Antibody swaps against a DNA ligase BRCT domain

A loop glutamate, reached by two antibody arginines and a proline, marked the modelled site on the target, the BRCT domain of DNA ligase from Alkaliphilus oremlandii. All structures and outcomes here are unverified predictions from a model, not measurements.

Target sequence: QQENIFLGKTVVVTGTLEKYGRKEIKELLEKLGAKVTGSVSKNTDFLLAGEAAGSKLEKAMEIIASGVETSLRIISEAEFEAML

Starting antibody Fv: VH: EVQLVESGGGLVQPGGSLRLSCAASGFKLYSFRMNWVRQAPGKGLEWVGEIETMVAGGTTHYAESVKGRFTISRDDSKNSLYLQMNSLKTEDTAVYYCARYPRGRNRIDDEDPPEEPWGQGTTVTVSS VL: DIVMTQTPLSLSVTPGQPASISCKSSQSLVFYRGRNLLNWVLQKPGQSPQRLIYEASNRDSGVPDRFSGSGSGTDFTLKISRVEAEDVGVYYCMQEYSLITFGQGTKLEIK

The predicted pose of the binder on its target:
């Protein structure tokens, strides 16, 4: 499989995406070699946050603001698309 | 309870400026694209502009009729949305609403879909 | 800009009778995944607007099932199967495919 930014990464998806439904985004991320999980932690690499993102976005912002060492990055759908 | 409350309307002369505020309660503003919509006396609804979430870059878009004169901003820490109106014209006379319009209701996770609140509006009158 | 054209602009309906409002867009509103980004909004007298229908055919929470939306692409219809006194107001179609624009509104009155 071709190298890409998401290969080997842990990704959480939350909110509503414009271009993807729940099954579709999970399948795409897994095809890229990402591990899609339901919970945000300091070990999460990306939170893909759509519109109306809820408690998972809050958790991610809290982790980042805490100053704990993490690779966690919050990305928009547009950023996700640009990273493909 | 989810609410949006607009304030800052009033009487202003043509060429003047006015700043409207929209206070959100019962939800976190940072998760939502927000909109301003206006309604001139006896007329229909007219979209004024939008501001995206800060995750999406906080990008703003405006109706052609207000572009270059109006600026939308948000302060997510204060749960507030703003509309700065400059170079006001008599045709800007209207009731101004803030509104939350997330697209669709199909969530990627299991959280409940949000309501679509509008505020009660604040009146701006531009008259000499 | 996408132009939204509503017909009729005014309706006067006997209580219990049906009503139908047409909305046409100047271009297709079909978005990713086949979603028609067309909404119907009601503004009752003296009230703020409220959304009734999203994505052409989906009723918002709390909206009575006598309201139904249909259509795709450029042609959309809102139907009220049995008009009640509380349905009085101005109905707008609203696109969100590219920015946001509203139709001119259709004023519904009871005869």
């Amino acid at each position: 499989q071709q190298e890409n930014i998401f290969l080997g990464k842990t990704v959480v998806v939350t909110g509503t995406l414009e271009k993807y439904g729940r099954k579709e985004i999970k399948e795409l991320l897994e095809k890229l070699g990402a591990k899609v999980t339901g919970s945000v932690s300091k070990n999460t690499d990306f939170l893909l946050a759509g519109e109306a993102a809820g408690s998972k976005l809050e958790k991610a912002m809290e982790i980042i603001a805490s100053g704990v060492e993490t690779s966690l990055r919050i990305i928009s759908e547009a950023e996700f698309e640009a990273m493909l | 309870e989810v609410q949006l409350v607009e304030s800052g309307g009033g009487l202003v002369q043509p060429g003047g400026s006015l700043r409207l505020s929209c206070a959100a309660s019962g939800f976190k503003l940072y998760s939502f694209r927000m909109n301003w919509v206006r309604q001139a006396p006896g007329k229909g609804l007219e979209w004024v502009g939008e501001i995206e979430t800060m995750v999406a870059g906080g990008t703003t878009h405006y109706a052609e009729s207000v572009k270059g004169r109006f600026t939308i901003s948000r302060d997510d820490s204060k749960n507030s949305l703003y509309l700065q109106m400059n170079s006001l014209k008599t045709e800007d006379t209207a009731v101004y609403y803030c509104a939350r319009y997330p697209r669709g209701r199909n969530r990627i996770d299991d959280e409940d879909p949000p309501e679509e609140p509008w505020g009660q509006g604040t009146t701006v009158t531009v008259s000499s | 800009d996408i132009v939204m054209t509503q017909t009729p602009l005014s309706l006067s309906v006997t209580p219990g009778q049906p009503a139908s409002i047409s909305c046409k867009s100047s271009q297709s509103l079909v978005f990713y995944r086949g979603r028609n980004l067309l909404n119907w909004v009601l503004q009752k007298p003296g009230q703020s607007p409220q959304r009734l229908i999203y994505e052409a055919s989906n009723r918002d929470s709390g909206v009575p099932d006598r309201f139904s939306g249909s259509g795709s692409g450029t042609d959309f219809t809102l139907k009220i199967s049995r008009v009640e006194a509380e349905d009085v107001g101005v109905y707008y179609c609203m696109q969100e495919y590219s920015l946001i624009t509203f139709g001119q509104g259709t004023k519904l009155e009871i005869k």

Numbering is sequential along each chain. H: and L: mark the antibody's heavy and light chains, while target residues, such as that glutamate, E51, have no prefix.

The first variant combined H:F32I, H:A56L, H:R103L and L:Y32Q, and predicted binding worsened greatly. Originally, H:F32 lay against A52, H:A56 grazed S76, H:R103 formed a salt bridge with E18, and L:Y32 rested on K19. The variant could not be placed reliably, so no single swap could be blamed. The start remained the running best.

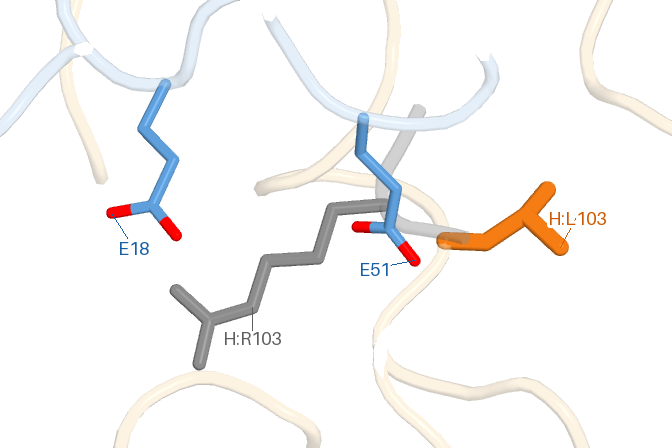
H:R103L near E18 and E51, overlaid on the earlier pose, with the old side chain gray, the new orange and target residues blue. In every panel, a dashed line is a polar contact in that particular model; some don't hold up in repeat predictions, and the text doesn't count them.

It seemed that H:M54L, in CDR-H2, left predicted affinity higher. Methionine had made no lasting contact, and leucine only brushed M61. Nearby, H:T53 met E51 and H:V55 met A49, so the branched side chain may have helped seat the loop. This became the running best.

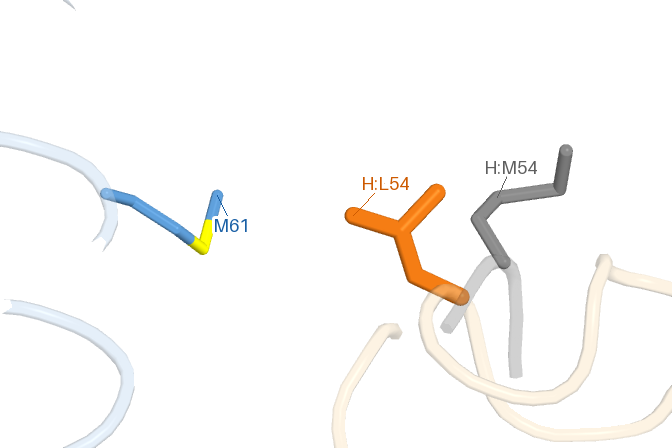
H:M54L beside M61.

In the H:S31E variant, in CDR-H1, modelled recognition was about the same. Glutamate kept the backbone hydrogen bond with A52 and traded a bond to A53 for one to G54. It also approached E58, whose like charge may have offset any benefit. The swap was not kept.

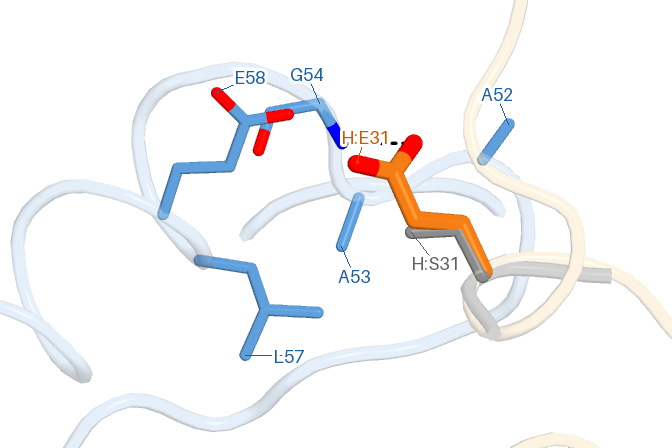
H:S31E with A52, A53, G54 and E58.

For L:Y32R with L:R33N, in CDR-L1, the predicted result was a large loss relative to the running best. The pair removed the ring lying on K19 and the arginine that touched Y20 and paired with E24. Positive charge beside K19 may also have hurt, but no dependable structure emerged.

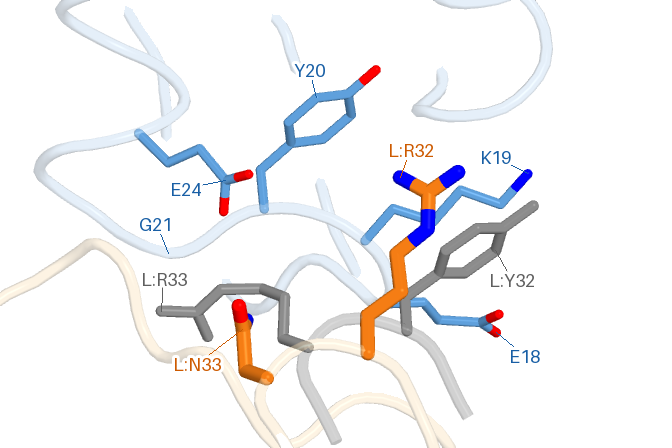
L:Y32R and L:R33N near K19, Y20 and E24.

Next came H:S31L, predicted to reduce binding. Leucine kept the backbone bond with A52 but, lacking serine's hydroxyl, lost the bond to A53. Its neighbour H:Y30 also left L57. This stretch of target backbone appeared to prefer a polar partner.

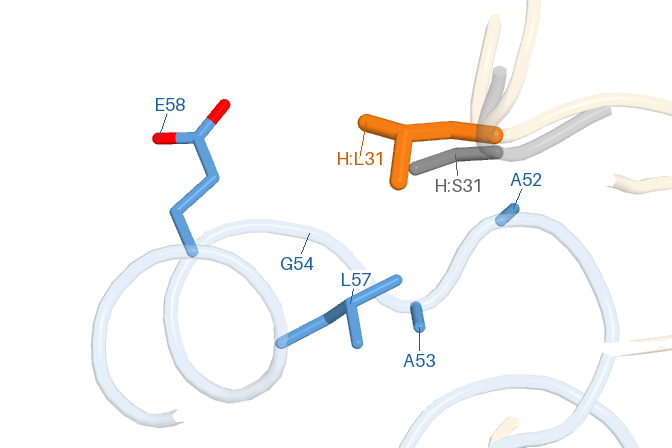
H:S31L with A52, A53 and L57.

With H:Y30R and H:L54V together, computed binding worsened. Tyrosine had covered L57 and M61, whereas arginine kept M61 and formed a salt bridge with E58. Valine lost leucine's light touch on M61, and H:V55 left A49 and L57. The new charge pair apparently could not repay the lost hydrophobic packing, though neither swap was tested alone.

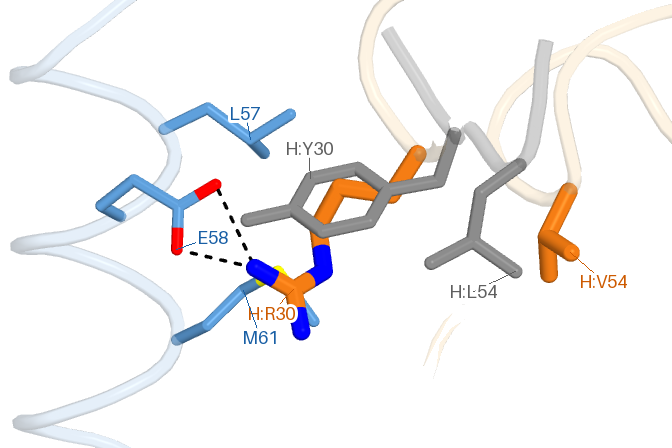
H:Y30R and H:L54V near L57, E58 and M61.

H:S31R appeared to leave predicted affinity far lower. Arginine retained the bonds to A52 and A53 and added packing on A53 and G54, while H:T53 lost E51 and H:V55 lost A49. Its bulk may have unsettled CDR-H2, but the contacts hardly explained so large a drop.

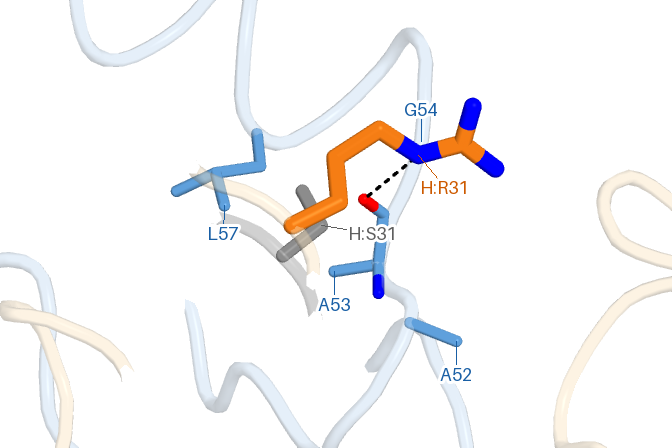
H:S31R with A52, A53 and G54.

In the L:F31T variant, modelled recognition was far poorer. The CDR-L1 ring had rested on E18, and the smaller threonine made no stable contact. CDR-H3 gained backbone bonds, but H:R103 lost its salt bridge to E18, suggesting that the ring had supported that pairing.

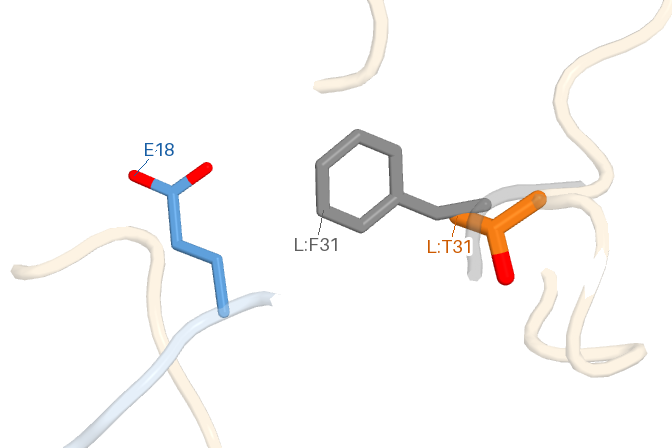
L:F31T beside E18.

For H:P102M, in CDR-H3, the result was a predicted gain over the running best. Proline had touched only E51, while the longer, flexible methionine also reached T16 and A52. This wider packing probably outweighed a lost backbone bond from H:R33 to E51. The swap was carried forward.

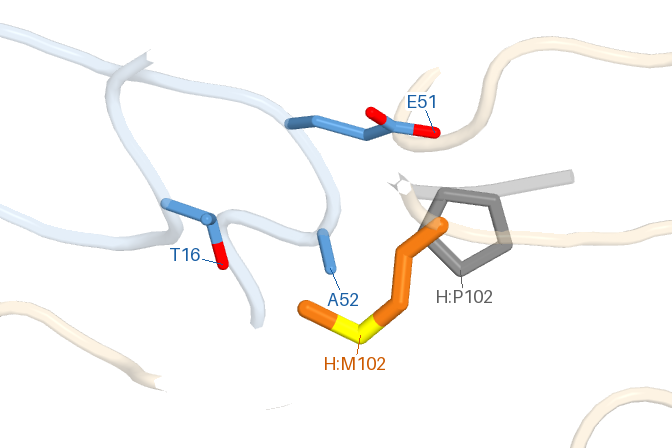
H:P102M with T16, E51 and A52.

H:D109Y and L:Y32D came next, and the prediction was greatly reduced binding. The CDR-H3 aspartate had hydrogen-bonded to T14 and paired with K56, a charge interaction tyrosine cannot supply. The ring on K19 was removed too. Without a trustworthy structure or separate swaps, the cause stayed open.

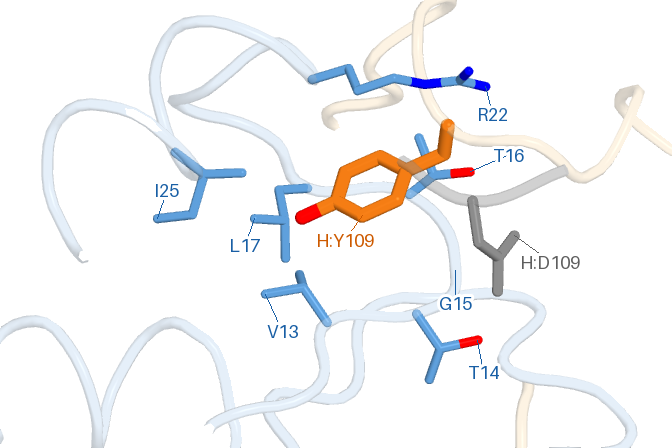
H:D109Y overlaid on the earlier pose, near T14, G15 and R22.

When H:R105S, H:D110G, L:Y32H and L:E96I were combined, predicted binding improved. In CDR-H3, serine skimmed T16 and L17 where arginine had no stable contact, and glycine gave up a salt bridge to R22. Histidine kept a ring on K19, while position L:96, in CDR-L3, stayed out of steady contact. Elsewhere, H:R103 gained packing on E18 and the H:G104 backbone bonded to E51. No swap could be credited alone, and all four entered the running best.

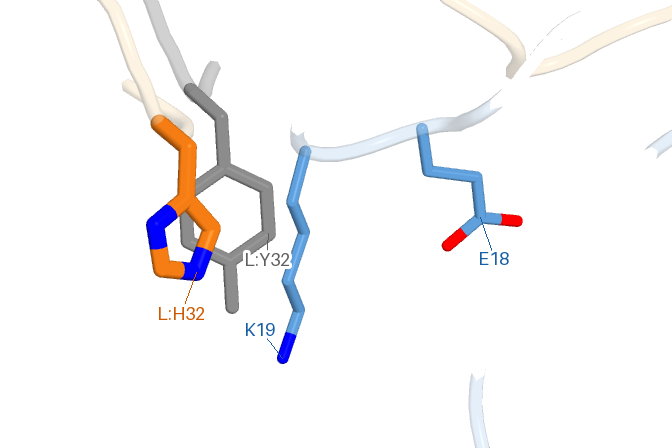
L:Y32H beside E18 and K19.

It seemed that H:S31F left computed affinity lower. The ring spread over A53, G54, L57 and E58, but serine's bond to A53 vanished and H:Y30 lost L57, as it had with leucine. The added packing may have come at a neighbour's expense.

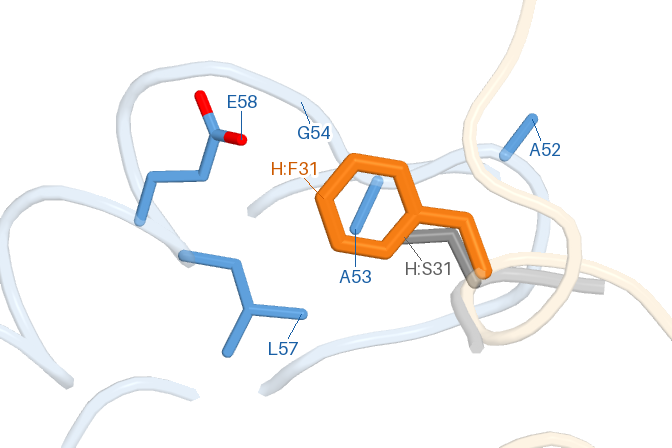
H:S31F with A53, G54, L57 and E58.

In the variant carrying H:S105R and H:N106G, predicted recognition was intact. Before and after, these CDR-H3 positions only skirted the target around T16 and L17, which may explain their tolerance. The running best was unchanged.

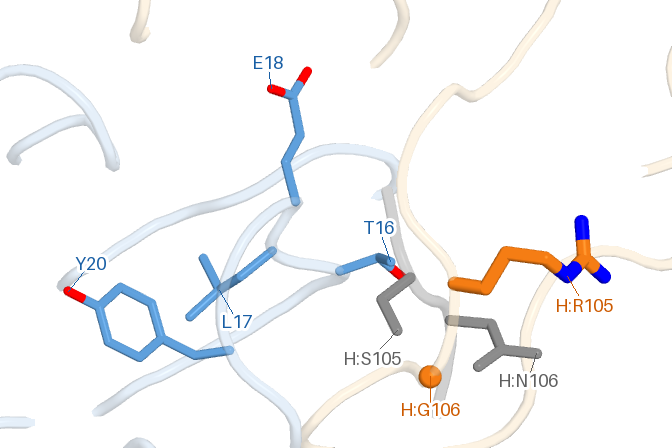
H:S105R and H:N106G near T16 and L17.

For H:S31E with H:G58S, the computed result was a gain over the running best. Glutamate again bonded to the G54 backbone and sat near E58. Position H:58, in CDR-H2, made no lasting contact either way, while H:E111 gained a salt bridge with R22. Since H:S31E alone had been neutral earlier, the gain could reflect H:G58S, the pairing or the changed background. Both swaps were kept.

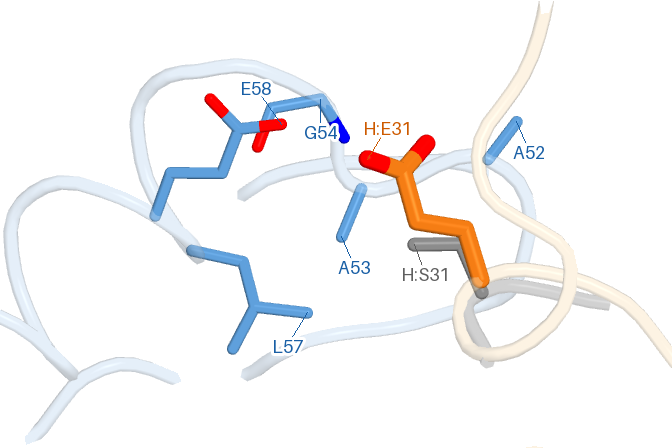
H:S31E near A52, G54 and E58.

With H:Y30P, H:F32M, H:R33S and L:H32Y, predicted binding worsened sharply. Proline abandoned L57 and M61, and serine replaced arginine's salt bridges to E18 and E51 with hydrogen bonds to E51. CDR-H3 also lost its backbone bonds to E51. Methionine still touched A52 and tyrosine K19, so the proline and serine were likelier, though unproven, causes.

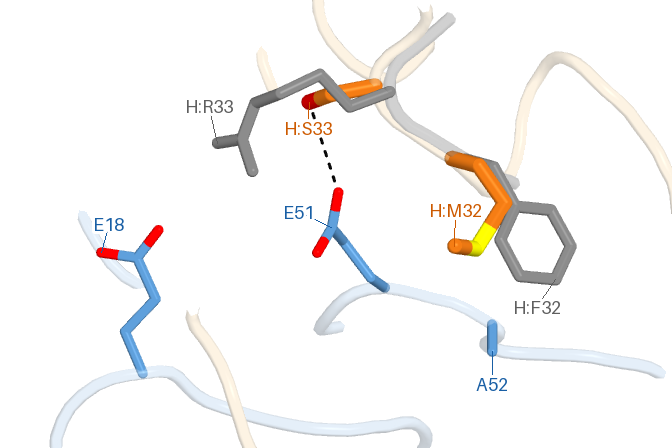
H:R33S and H:F32M with E18, E51 and A52.

Then came H:G104L with L:F31K, predicted to reduce binding. Leucine lost glycine's backbone bond to E51, perhaps because glycine allows backbone shapes that other residues resist. Lysine exchanged the ring's packing on E18 and K19 for a salt bridge to E18, while H:R33 lost its own bridge there. Either swap could have been responsible.

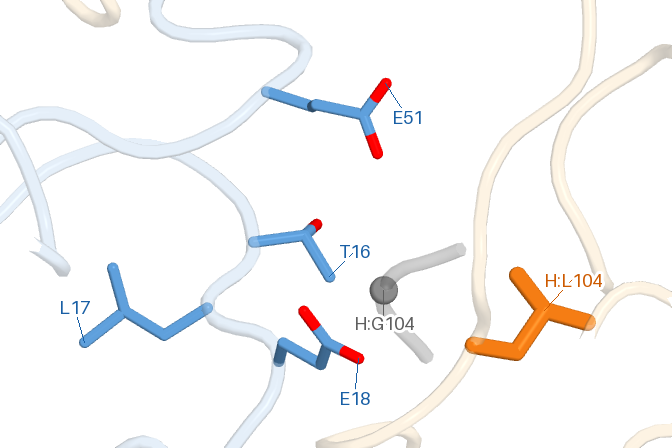
H:G104L near T16, E18 and E51.

L:R33L appeared to leave predicted affinity about where it was. A salt bridge to E24 gave way to packing against K19 and Y20, seemingly an even exchange. The swap was not kept.

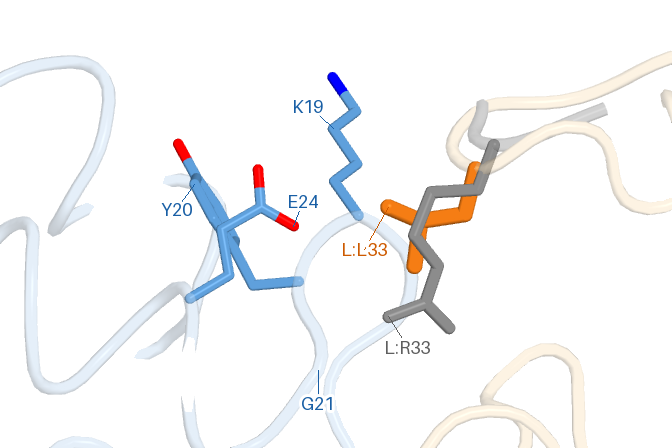
L:R33L with K19, Y20 and E24.

The overall best carried H:S31E, H:M54L, H:G58S, H:P102M, H:R105S, H:D110G, L:Y32H and L:E96I. It had a confidently modelled interface and was predicted to bind far better than the start.

Final sequence: VH: EVQLVESGGGLVQPGGSLRLSCAASGFKLYEFRMNWVRQAPGKGLEWVGEIETLVAGSTTHYAESVKGRFTISRDDSKNSLYLQMNSLKTEDTAVYYCARYMRGSNRIDGEDPPEEPWGQGTTVTVSS VL: DIVMTQTPLSLSVTPGQPASISCKSSQSLVFHRGRNLLNWVLQKPGQSPQRLIYEASNRDSGVPDRFSGSGSGTDFTLKISRVEAEDVGVYYCMQIYSLITFGQGTKLEIK

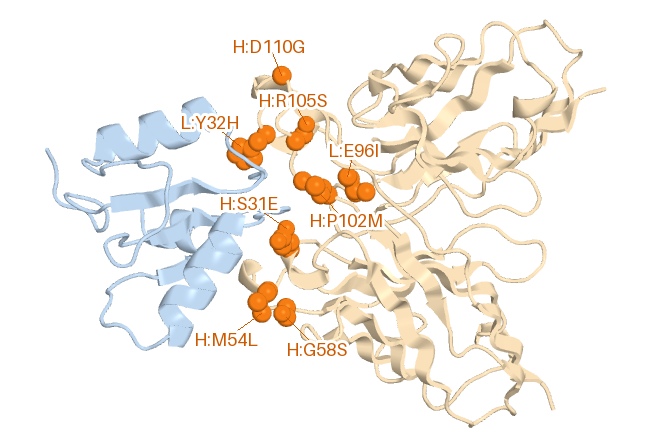
The final complex, with the target pale blue, the antibody pale orange and side chains that differ from the start as orange spheres.

The predictions favored a binder that met the acidic pair E18 and E51 with arginines at H:33 and H:103, supported by a ring at L:31, methionine at H:102 and glycine at H:104. They also favored hydrophobic cover around L57 and M61 from H:Y30 and H:V55, with leucine at H:54. Several of these preferences rested on combined swaps, as did that for a ring at L:32 against K19: every variant without one lacked a reliable structure, but each carried other changes.

At H:31, the predictions favored serine or glutamate bonding to the target backbone, and argued against leucine, phenylalanine and arginine. Positions L:33, H:105 and H:106 looked more forgiving. The trade to avoid was giving up the rings at H:30 or L:31 for charge, since variants that gained a salt bridge that way were still expected to bind less well.